# Design review: a three-helix minibinder against a DDE Tnp4 domain-containing protein

The target is a DDE Tnp4 domain-containing protein from Oscillatoriales.

Target sequence: MFEENYRFPVSPLPTNNRWKWQVLLPTGAILTSKEYYPTSEQAICAGEHWIAVETAFSALKLCLSQICTEGNITQKEYRNLMTSFIKITKHS

Starting binder sequence: DEEEEEEDEEEEEEDEEDYEKFIRKIIRILWKGLRKYAEVILLLLAAQKLGAGEVELTEEEIEEIEEQKKKATKKVKEAYKEFKKERREKREA

The predicted pose of the binder on its target:
Amino acid sequence: MFEENYRFPVSPLPTNNRWKWQVLLPTGAILTSKEYYPTSEQAICAGEHWIAVETAFSALKLCLSQICTEGNITQKEYRNLMTSFIKITKHS
Amino acid sequence: DEEEEEEDEEEEEEDEEDYEKFIRKIIRILWKGLRKYAEVILLLLAAQKLGAGEVELTEEEIEEIEEQKKKATKKVKEAYKEFKKERREKREA
Repeated sequence: MFEENYRFPVSPLPTNNRWKWQVLLPTGAILTSKEYYPTSEQAICAGEHWIAVETAFSALKLCLSQICTEGNITQKEYRNLMTSFIKITKHS
Repeated sequence: DEEEEEEDEEEEEEDEEDYEKFIRKIIRILWKGLRKYAEVILLLLAAQKLGAGEVELTEEEIEEIEEQKKKATKKVKEAYKEFKKERREKREA
């Protein structure tokens, strides 16, 4: 399904008996969660979910905003579509 | 002041279910269209939202994301046309 997560594996980072997730990108950028998790497995799952949702959100926003700017959808329809994505993924 | 607002509210409720179905379709199109390089760029852009610092893209990275954006946008436009057609047929039935 989304085996592409293998290209950017999420790593657990131990911190005082708790865990964060982190991802090292090819550019050298490091993403680290702000939240703590009780187990390394929970941290990894949270990170993988975050990556999937945020990359989908970014891609959707890029495409729909372009289509809206071109006049192919209205601003109201753009907002409805983005709102629907947020509801489906509980993006905050 | 005509009552066009009522029609919008009814469409909005049916639209919510149809919009969710359409958004899931778009997400699948975007996931199928993502390449490793474009996926990296999209991830870097998403990381900016966490305050991971500014993300600077090379000209090559910008060109790759623009190419992937054009391809994905074309497929999304086609899916949107089908979405609008299906809604019209639903109303006529």

The structures and the binding outcomes below all come from a prediction model's view of the interface; none has been measured.

## Helices 2 and 3 and the loops they face

Step 1 makes two edits on the binder's helix 2, E39D and L43A. In the starting design, E39 forms a salt bridge with the target's R7, and L43 packs against the target's L25. The pair scores below the starting design, which remains the running best. The model settles on no reliable pose, so there are no new contacts to compare. Both edits shorten a side chain, which may weaken its reach, but the two effects can't be separated.

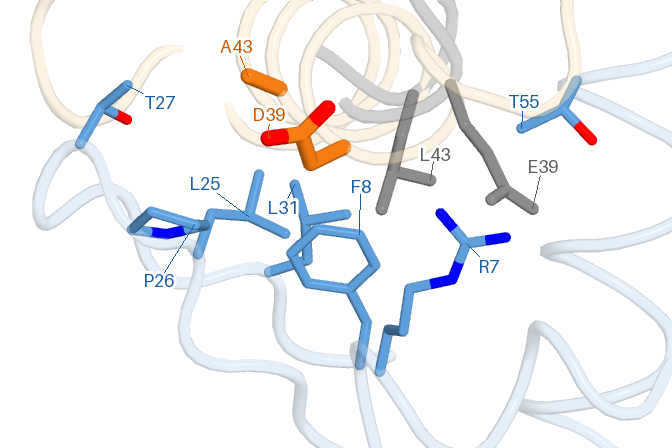
Binder edits E39D and L43A laid onto the earlier design's pose, with the old side chains gray, the new ones orange, and target residues including R7, L25 and P26 blue. Throughout, dashed lines are the polar contacts of just the one model drawn; the description keeps to bonds found in a majority of the models.

Step 2 combines A38Q on helix 2 with Y80W on helix 3. A38 has no steady contact with the target, while Y80 packs on the target's I73 and E77 and hydrogen-bonds to E77. The modelled interaction gets stronger, and both edits are carried forward. Q38 now packs on the target's R7 and F8 and hydrogen-bonds to the backbone of N5. W80 keeps I73 and E77, adds L81, and hydrogen-bonds to the backbone of N72. The larger aromatic ring probably helps W80 cover more of the target, though the gain belongs to the pair.

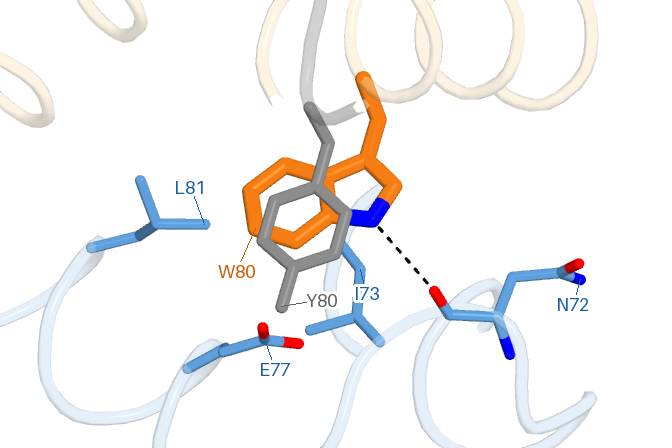
Binder edit Y80W beside the target's N72, I73, E77 and L81.

Step 3 tries E16V on helix 1 and K77R on helix 3. E16 packs on the target's K87 and forms a salt bridge with it; K77 packs on I67 and N72 and pairs with the charge of E70. Predicted affinity is essentially unchanged, and neither edit is kept. V16 has only light contact with S84 and K87. R77 gives up N72 but holds I67 and the salt bridge to E70, as expected of a side chain with the same positive charge.

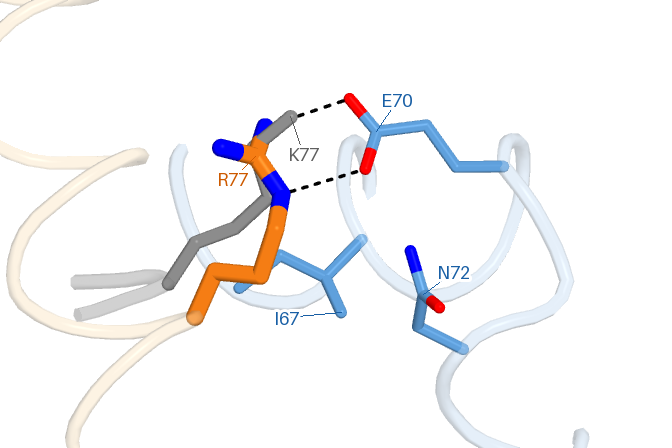
Binder edit K77R beside the target's I67, E70 and N72.

Step 4 brings D18E on helix 1 together with L43A and L45K on helix 2. D18 touches nothing steadily, L43 packs on the target's P26, and L45 packs on E54, T55 and S58. This version scores above the running best and replaces it. K45 forms a salt bridge with E54 and packs on W50, a plausible benefit of placing a positive charge near a negative one. A43 makes only slight contact with L25 and T27, and E18 still makes none. Nearby, the binder's W31 leaves T55, A56 and A59 and packs on R7. L43A was also part of step 1, so its effect can't be judged apart from its partners.

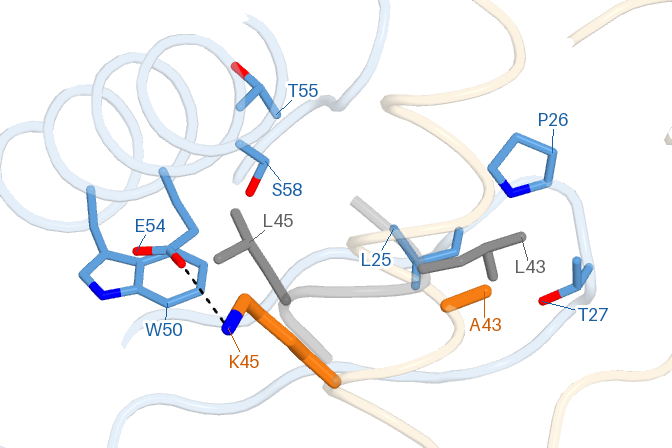
Binder edits L45K and L43A beside target residues including L25, P26, W50 and E54.

## Helix 1 and the turn that follows it

Step 5 pairs I23T on helix 1 with A46S on helix 2. I23 packs on the target's L60, L81, F85 and I88, and A46 packs on L31. Predicted affinity falls by a large margin, and the running best stands. T23 keeps F85 and I88 and gains S84, but loses L60 and L81. S46 has only faint contact with L25 and A29. Threonine is more polar than isoleucine, which likely suits this greasy surface less well, although A46S may share the blame.

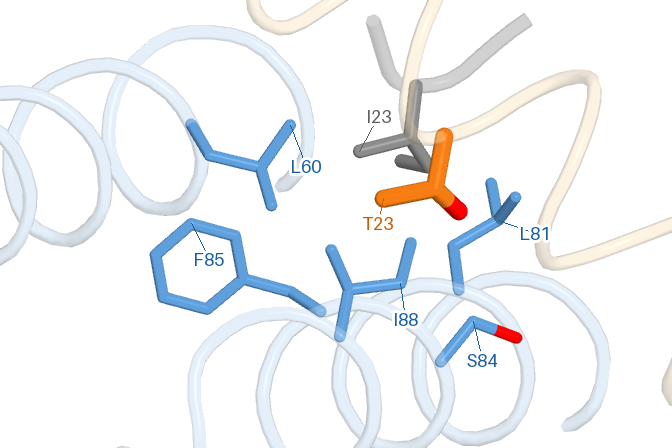
Binder edit I23T beside the target's L60, L81, S84, F85 and I88.

Step 6 changes L34N, in the loop between helices 1 and 2, and L50F on helix 2. L34 packs on the target's A59; L50 has no steady contact. The result is far below the running best, and both edits are dropped. N34 touches nothing steadily, while F50 packs on L31. Contacts also disappear elsewhere: the binder's L30 loses C63, Y37 loses S58, and K45 loses W50. A polar asparagine is probably a poor substitute for leucine's greasy contact.

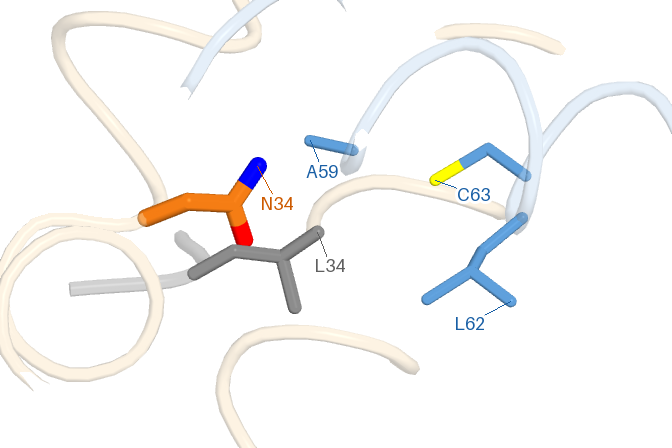
Binder edit L34N beside the target's A59, L62 and C63.

Step 7 keeps the L50F idea but joins it to I27V on helix 1. I27 packs on the target's F2, A56, L60 and F85, and L50 is again without steady contact. This time the modelled interaction gets stronger, and both edits move into the running best. V27 holds all four of its neighbors, F50 only grazes I30, and the binder's R28 now packs on E3. These contacts do little to explain the gain. Since L50F is shared with step 6, L34N looks like the more probable cause of that earlier drop.

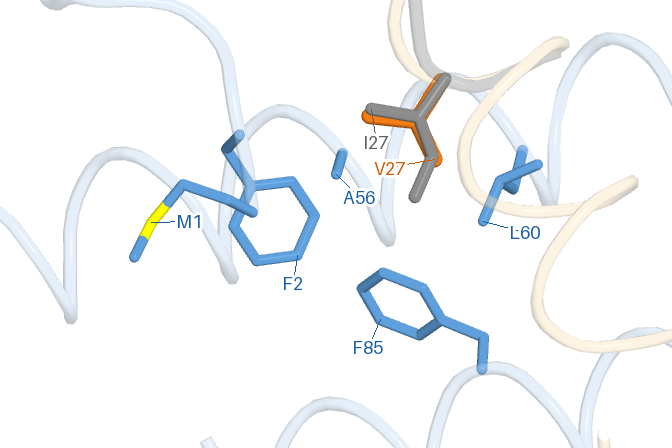
Binder edit I27V beside the target's M1, F2, A56, L60 and F85.

Step 8 tests I23L and W31F, both on helix 1. I23 has the same four neighbors as before. W31 now packs on the target's E3, N5, R7 and F8, and its backbone hydrogen-bonds to R7. The pair scores below the running best and is not adopted. L23 gains F2 and S84 but loses I88. F31 packs on T55 and A56 instead, without the N-terminal contacts or the backbone bond. Phenylalanine's smaller aromatic surface may be part of the reason.

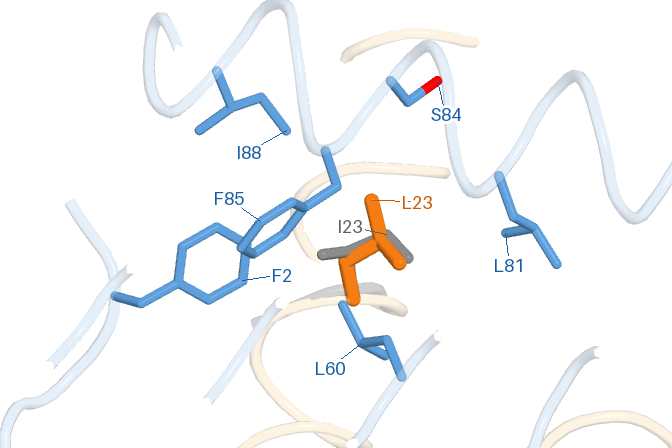
Binder edit I23L beside target residues including F2, L60, F85 and I88.

Step 9 tries V27Y and W31Q on the same helix. V27 packs on F2, A56, L60 and F85, and W31 sits against the N-terminal segment as in step 8. Predicted affinity falls, and the running best is unchanged. Y27 retains F2 and A56 only. Q31 is left with a hydrogen bond to T55. Glutamine has no aromatic surface to replace tryptophan's, a likely cost, but the data don't divide the loss between the edits.

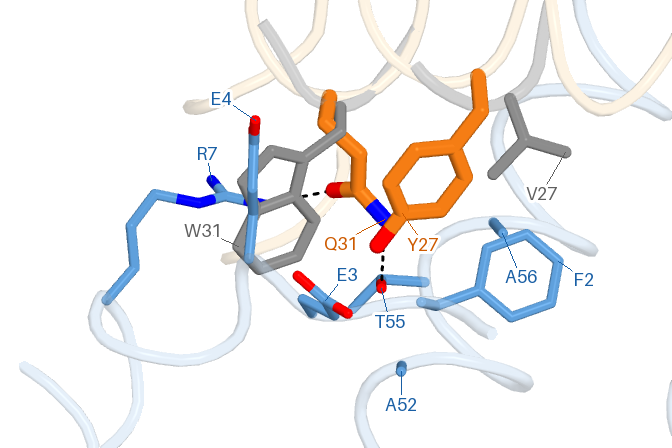
Binder edits W31Q and V27Y beside target residues including F2, E3, R7 and T55.

Step 10 pairs I23Q with V27M. The old residues share the target's L60 and F85; I23 also packs on L81 and I88, and V27 on F2 and A56. The modelled interaction becomes much weaker, so neither edit goes forward. No dependable pose emerges, leaving the new contacts unknown. Polar glutamine in place of isoleucine is a likely contributor.

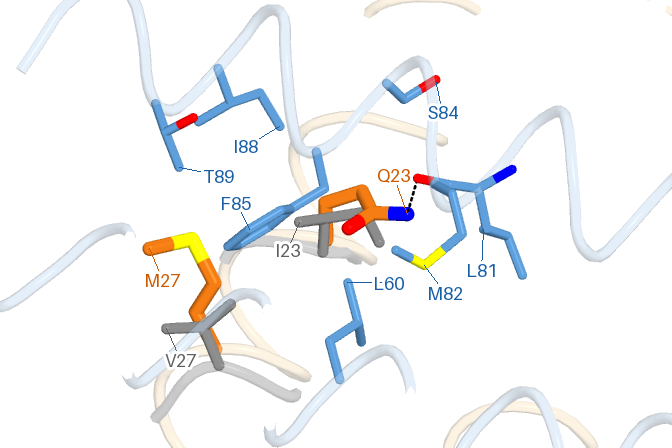
Binder edits I23Q and V27M beside target residues including L60, L81, F85 and I88.

## Charged and aromatic positions across the three helices

Step 11 makes three edits: I26F on helix 1, K45R on helix 2 and K77Y on helix 3. I26 packs on the target's L60 and L64. K45 packs on W50 and E54 with a salt bridge to E54, and K77 packs on I67 and N72 with a salt bridge to E70. The trio scores far below the running best and is set aside. F26 keeps both leucines, and R45 keeps its salt bridge but loses W50. Y77 hydrogen-bonds to N72 but, being uncharged, can't replace the salt bridge to E70. That loss may matter, though no single edit can be blamed.

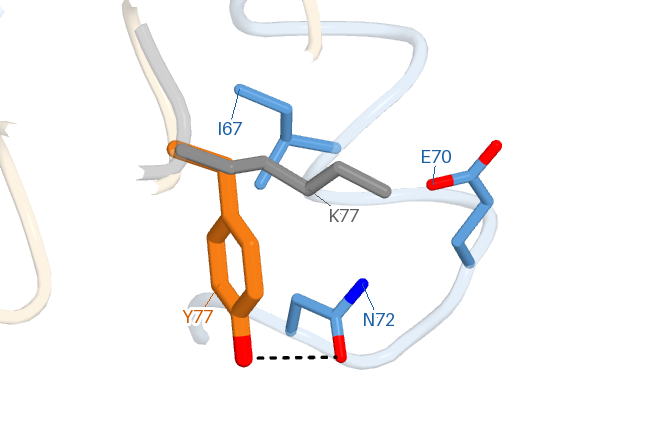
Binder edit K77Y beside the target's I67, E70 and N72.

Step 12 puts E39A and F50Y on helix 2. E39 packs on the target's F8 and P26, and F50 lightly touches I30. Predicted affinity drops sharply, and the running best remains in place. A39 still packs on F8 and P26, and Y50 packs on L31. Farther away, W31 loses its backbone hydrogen bond to R7, and the binder's R35 no longer packs on R7. The contacts at the edited positions don't explain so large a fall.

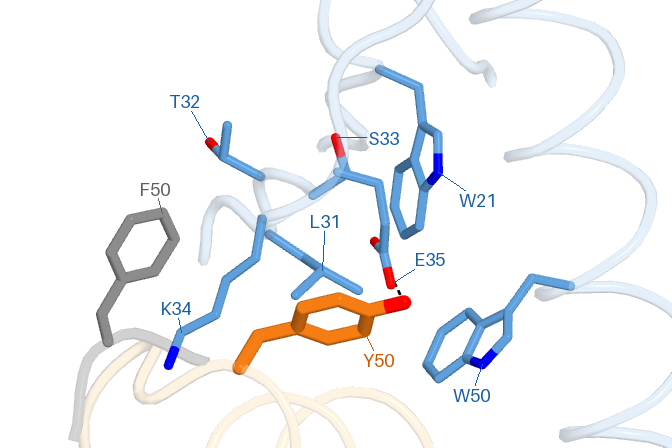
Binder edit F50Y, with the old binder laid onto the new pose, beside target residues including L31, T32, K34 and W50.

Step 13 returns to helix 2 with A43I and A46S. A43 has slight contact with L25 and T27, and A46 packs on L31. The outcome is weaker than the running best, which carries on unchanged. I43 packs more fully on L25 and T27, and S46 still packs on L31, so local contact doesn't account for the decline. One recorded loss is Q38's hydrogen bond to the backbone of T55.

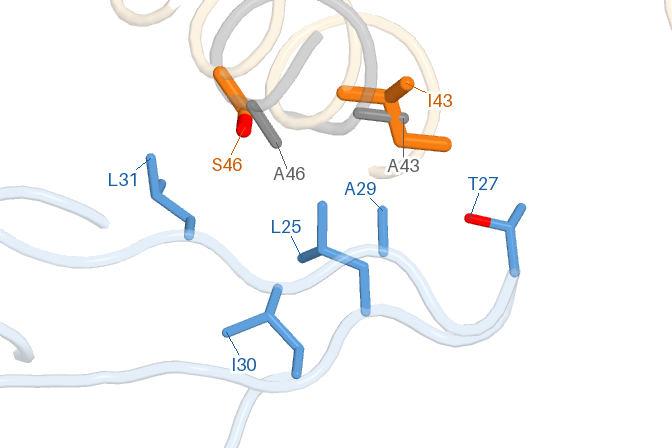
Binder edits A46S and A43I beside the target's L25, T27, A29, I30 and L31.

Step 14 combines E14V on helix 1 with Q38L on helix 2. E14 has no steady contact; Q38 packs on T55 and hydrogen-bonds to R7 and to the backbone of T55. The score hardly moves, and the edits are not carried forward. V14 packs on N80. L38 packs on F8 and T55, so greasy contact may compensate for the hydrogen bonds that leucine's side chain can't make.

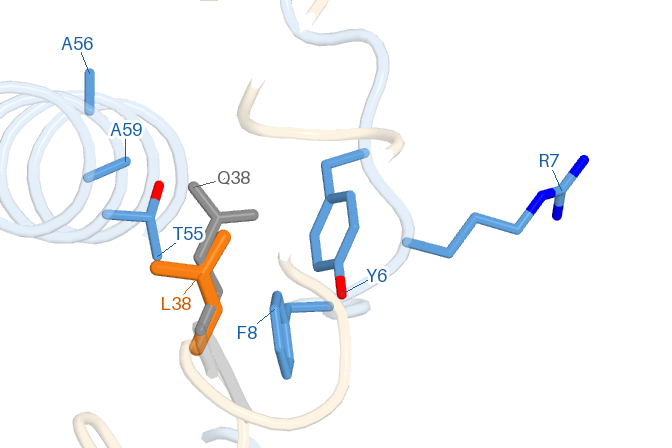
Binder edit Q38L beside target residues including R7, F8, T55 and A59.

## Helix 1 and the outer positions of helices 2 and 3

Step 15 makes I23V on helix 1 and K49E on helix 2. I23 packs on L60, L81, F85 and I88; K49 packs on K34 and hydrogen-bonds to the backbone of T32. The modelled interaction gets stronger, and both edits enter the running best. V23 keeps L81, F85 and I88 but gives up L60. E49 makes only light contact with K34, while F50 now packs on L31 and W50. Replacing a positive charge near K34 with a negative one is a plausible help.

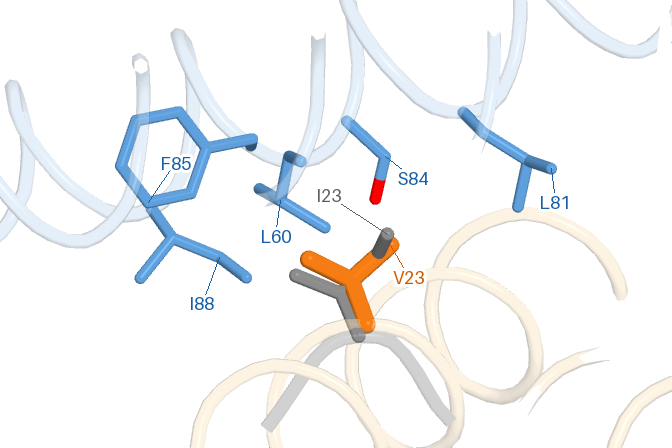
Binder edit I23V beside the target's L60, L81, S84, F85 and I88.

Step 16 tries K36H on helix 2 and V76L on helix 3. K36 has no steady contact, and V76 packs on the target's I67. The pair falls far below the running best and is rejected. H36 also touches nothing steadily, while L76 adds C63 and L64 to I67. Yet I26 loses L64, V27 loses A56, and R28 loses E3. Leucine's extra bulk may disturb the surrounding packing, but K36H can't be excluded as a cause.

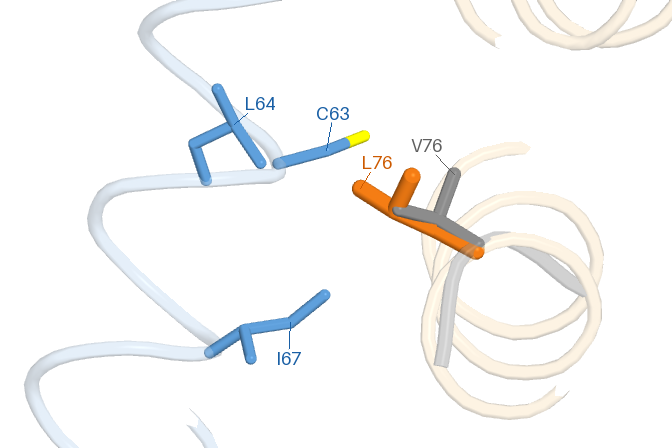
Binder edit V76L beside the target's C63, L64 and I67.

## What this target wants from a binder

The overall best is the design from step 15, predicted to bind far more strongly than the start. It carries I23V, I27V and D18E on helix 1, A38Q, L43A, L45K, K49E and L50F on helix 2, and Y80W on helix 3.

Final binder sequence: DEEEEEEDEEEEEEDEEEYEKFVRKIVRILWKGLRKYQEVILALKAAQEFGAGEVELTEEEIEEIEEQKKKATKKVKEAWKEFKKERREKREA

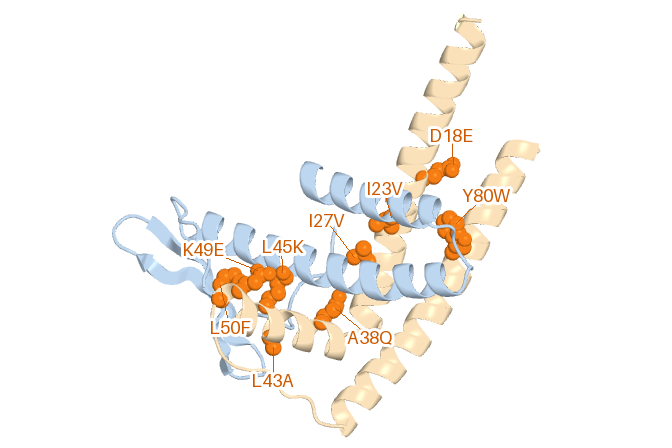
The whole final complex, with the target pale blue, the binder pale orange, and the side chains that differ from the start shown as orange spheres.

The predictions favor a greasy helix 1 against the target's L60, L81, F85 and I88. Position 23 does best with valine or isoleucine; threonine, leucine and glutamine all appear in losing combinations. Position 27 accepts isoleucine or valine, while tyrosine and methionine appear only in losing pairs. Keep W31 near the target's N-terminal segment, since phenylalanine and glutamine there both accompany losses, and keep leucine at 34.

On helix 2, K45 suits E54, and F50 offers aromatic contact with L31 and W50. Glutamate at 39 is the safer choice, as both replacements tried there come with losses. Small alanines at 43 and 46 are favored in the final setting: refilling 43 with isoleucine coincides with a loss, as does serine at 46 both times. Position 38 seems to tolerate either glutamine or leucine.

On helix 3, W80 reaches N72, I73, E77 and L81, and a positive charge at 77 suits E70. Valine at 76 looks preferable to leucine. Avoid polar replacements on the greasy face of helix 1, and don't assume that more contact at one position means a better design. Most edits were tried together, so these preferences are leads to test one at a time.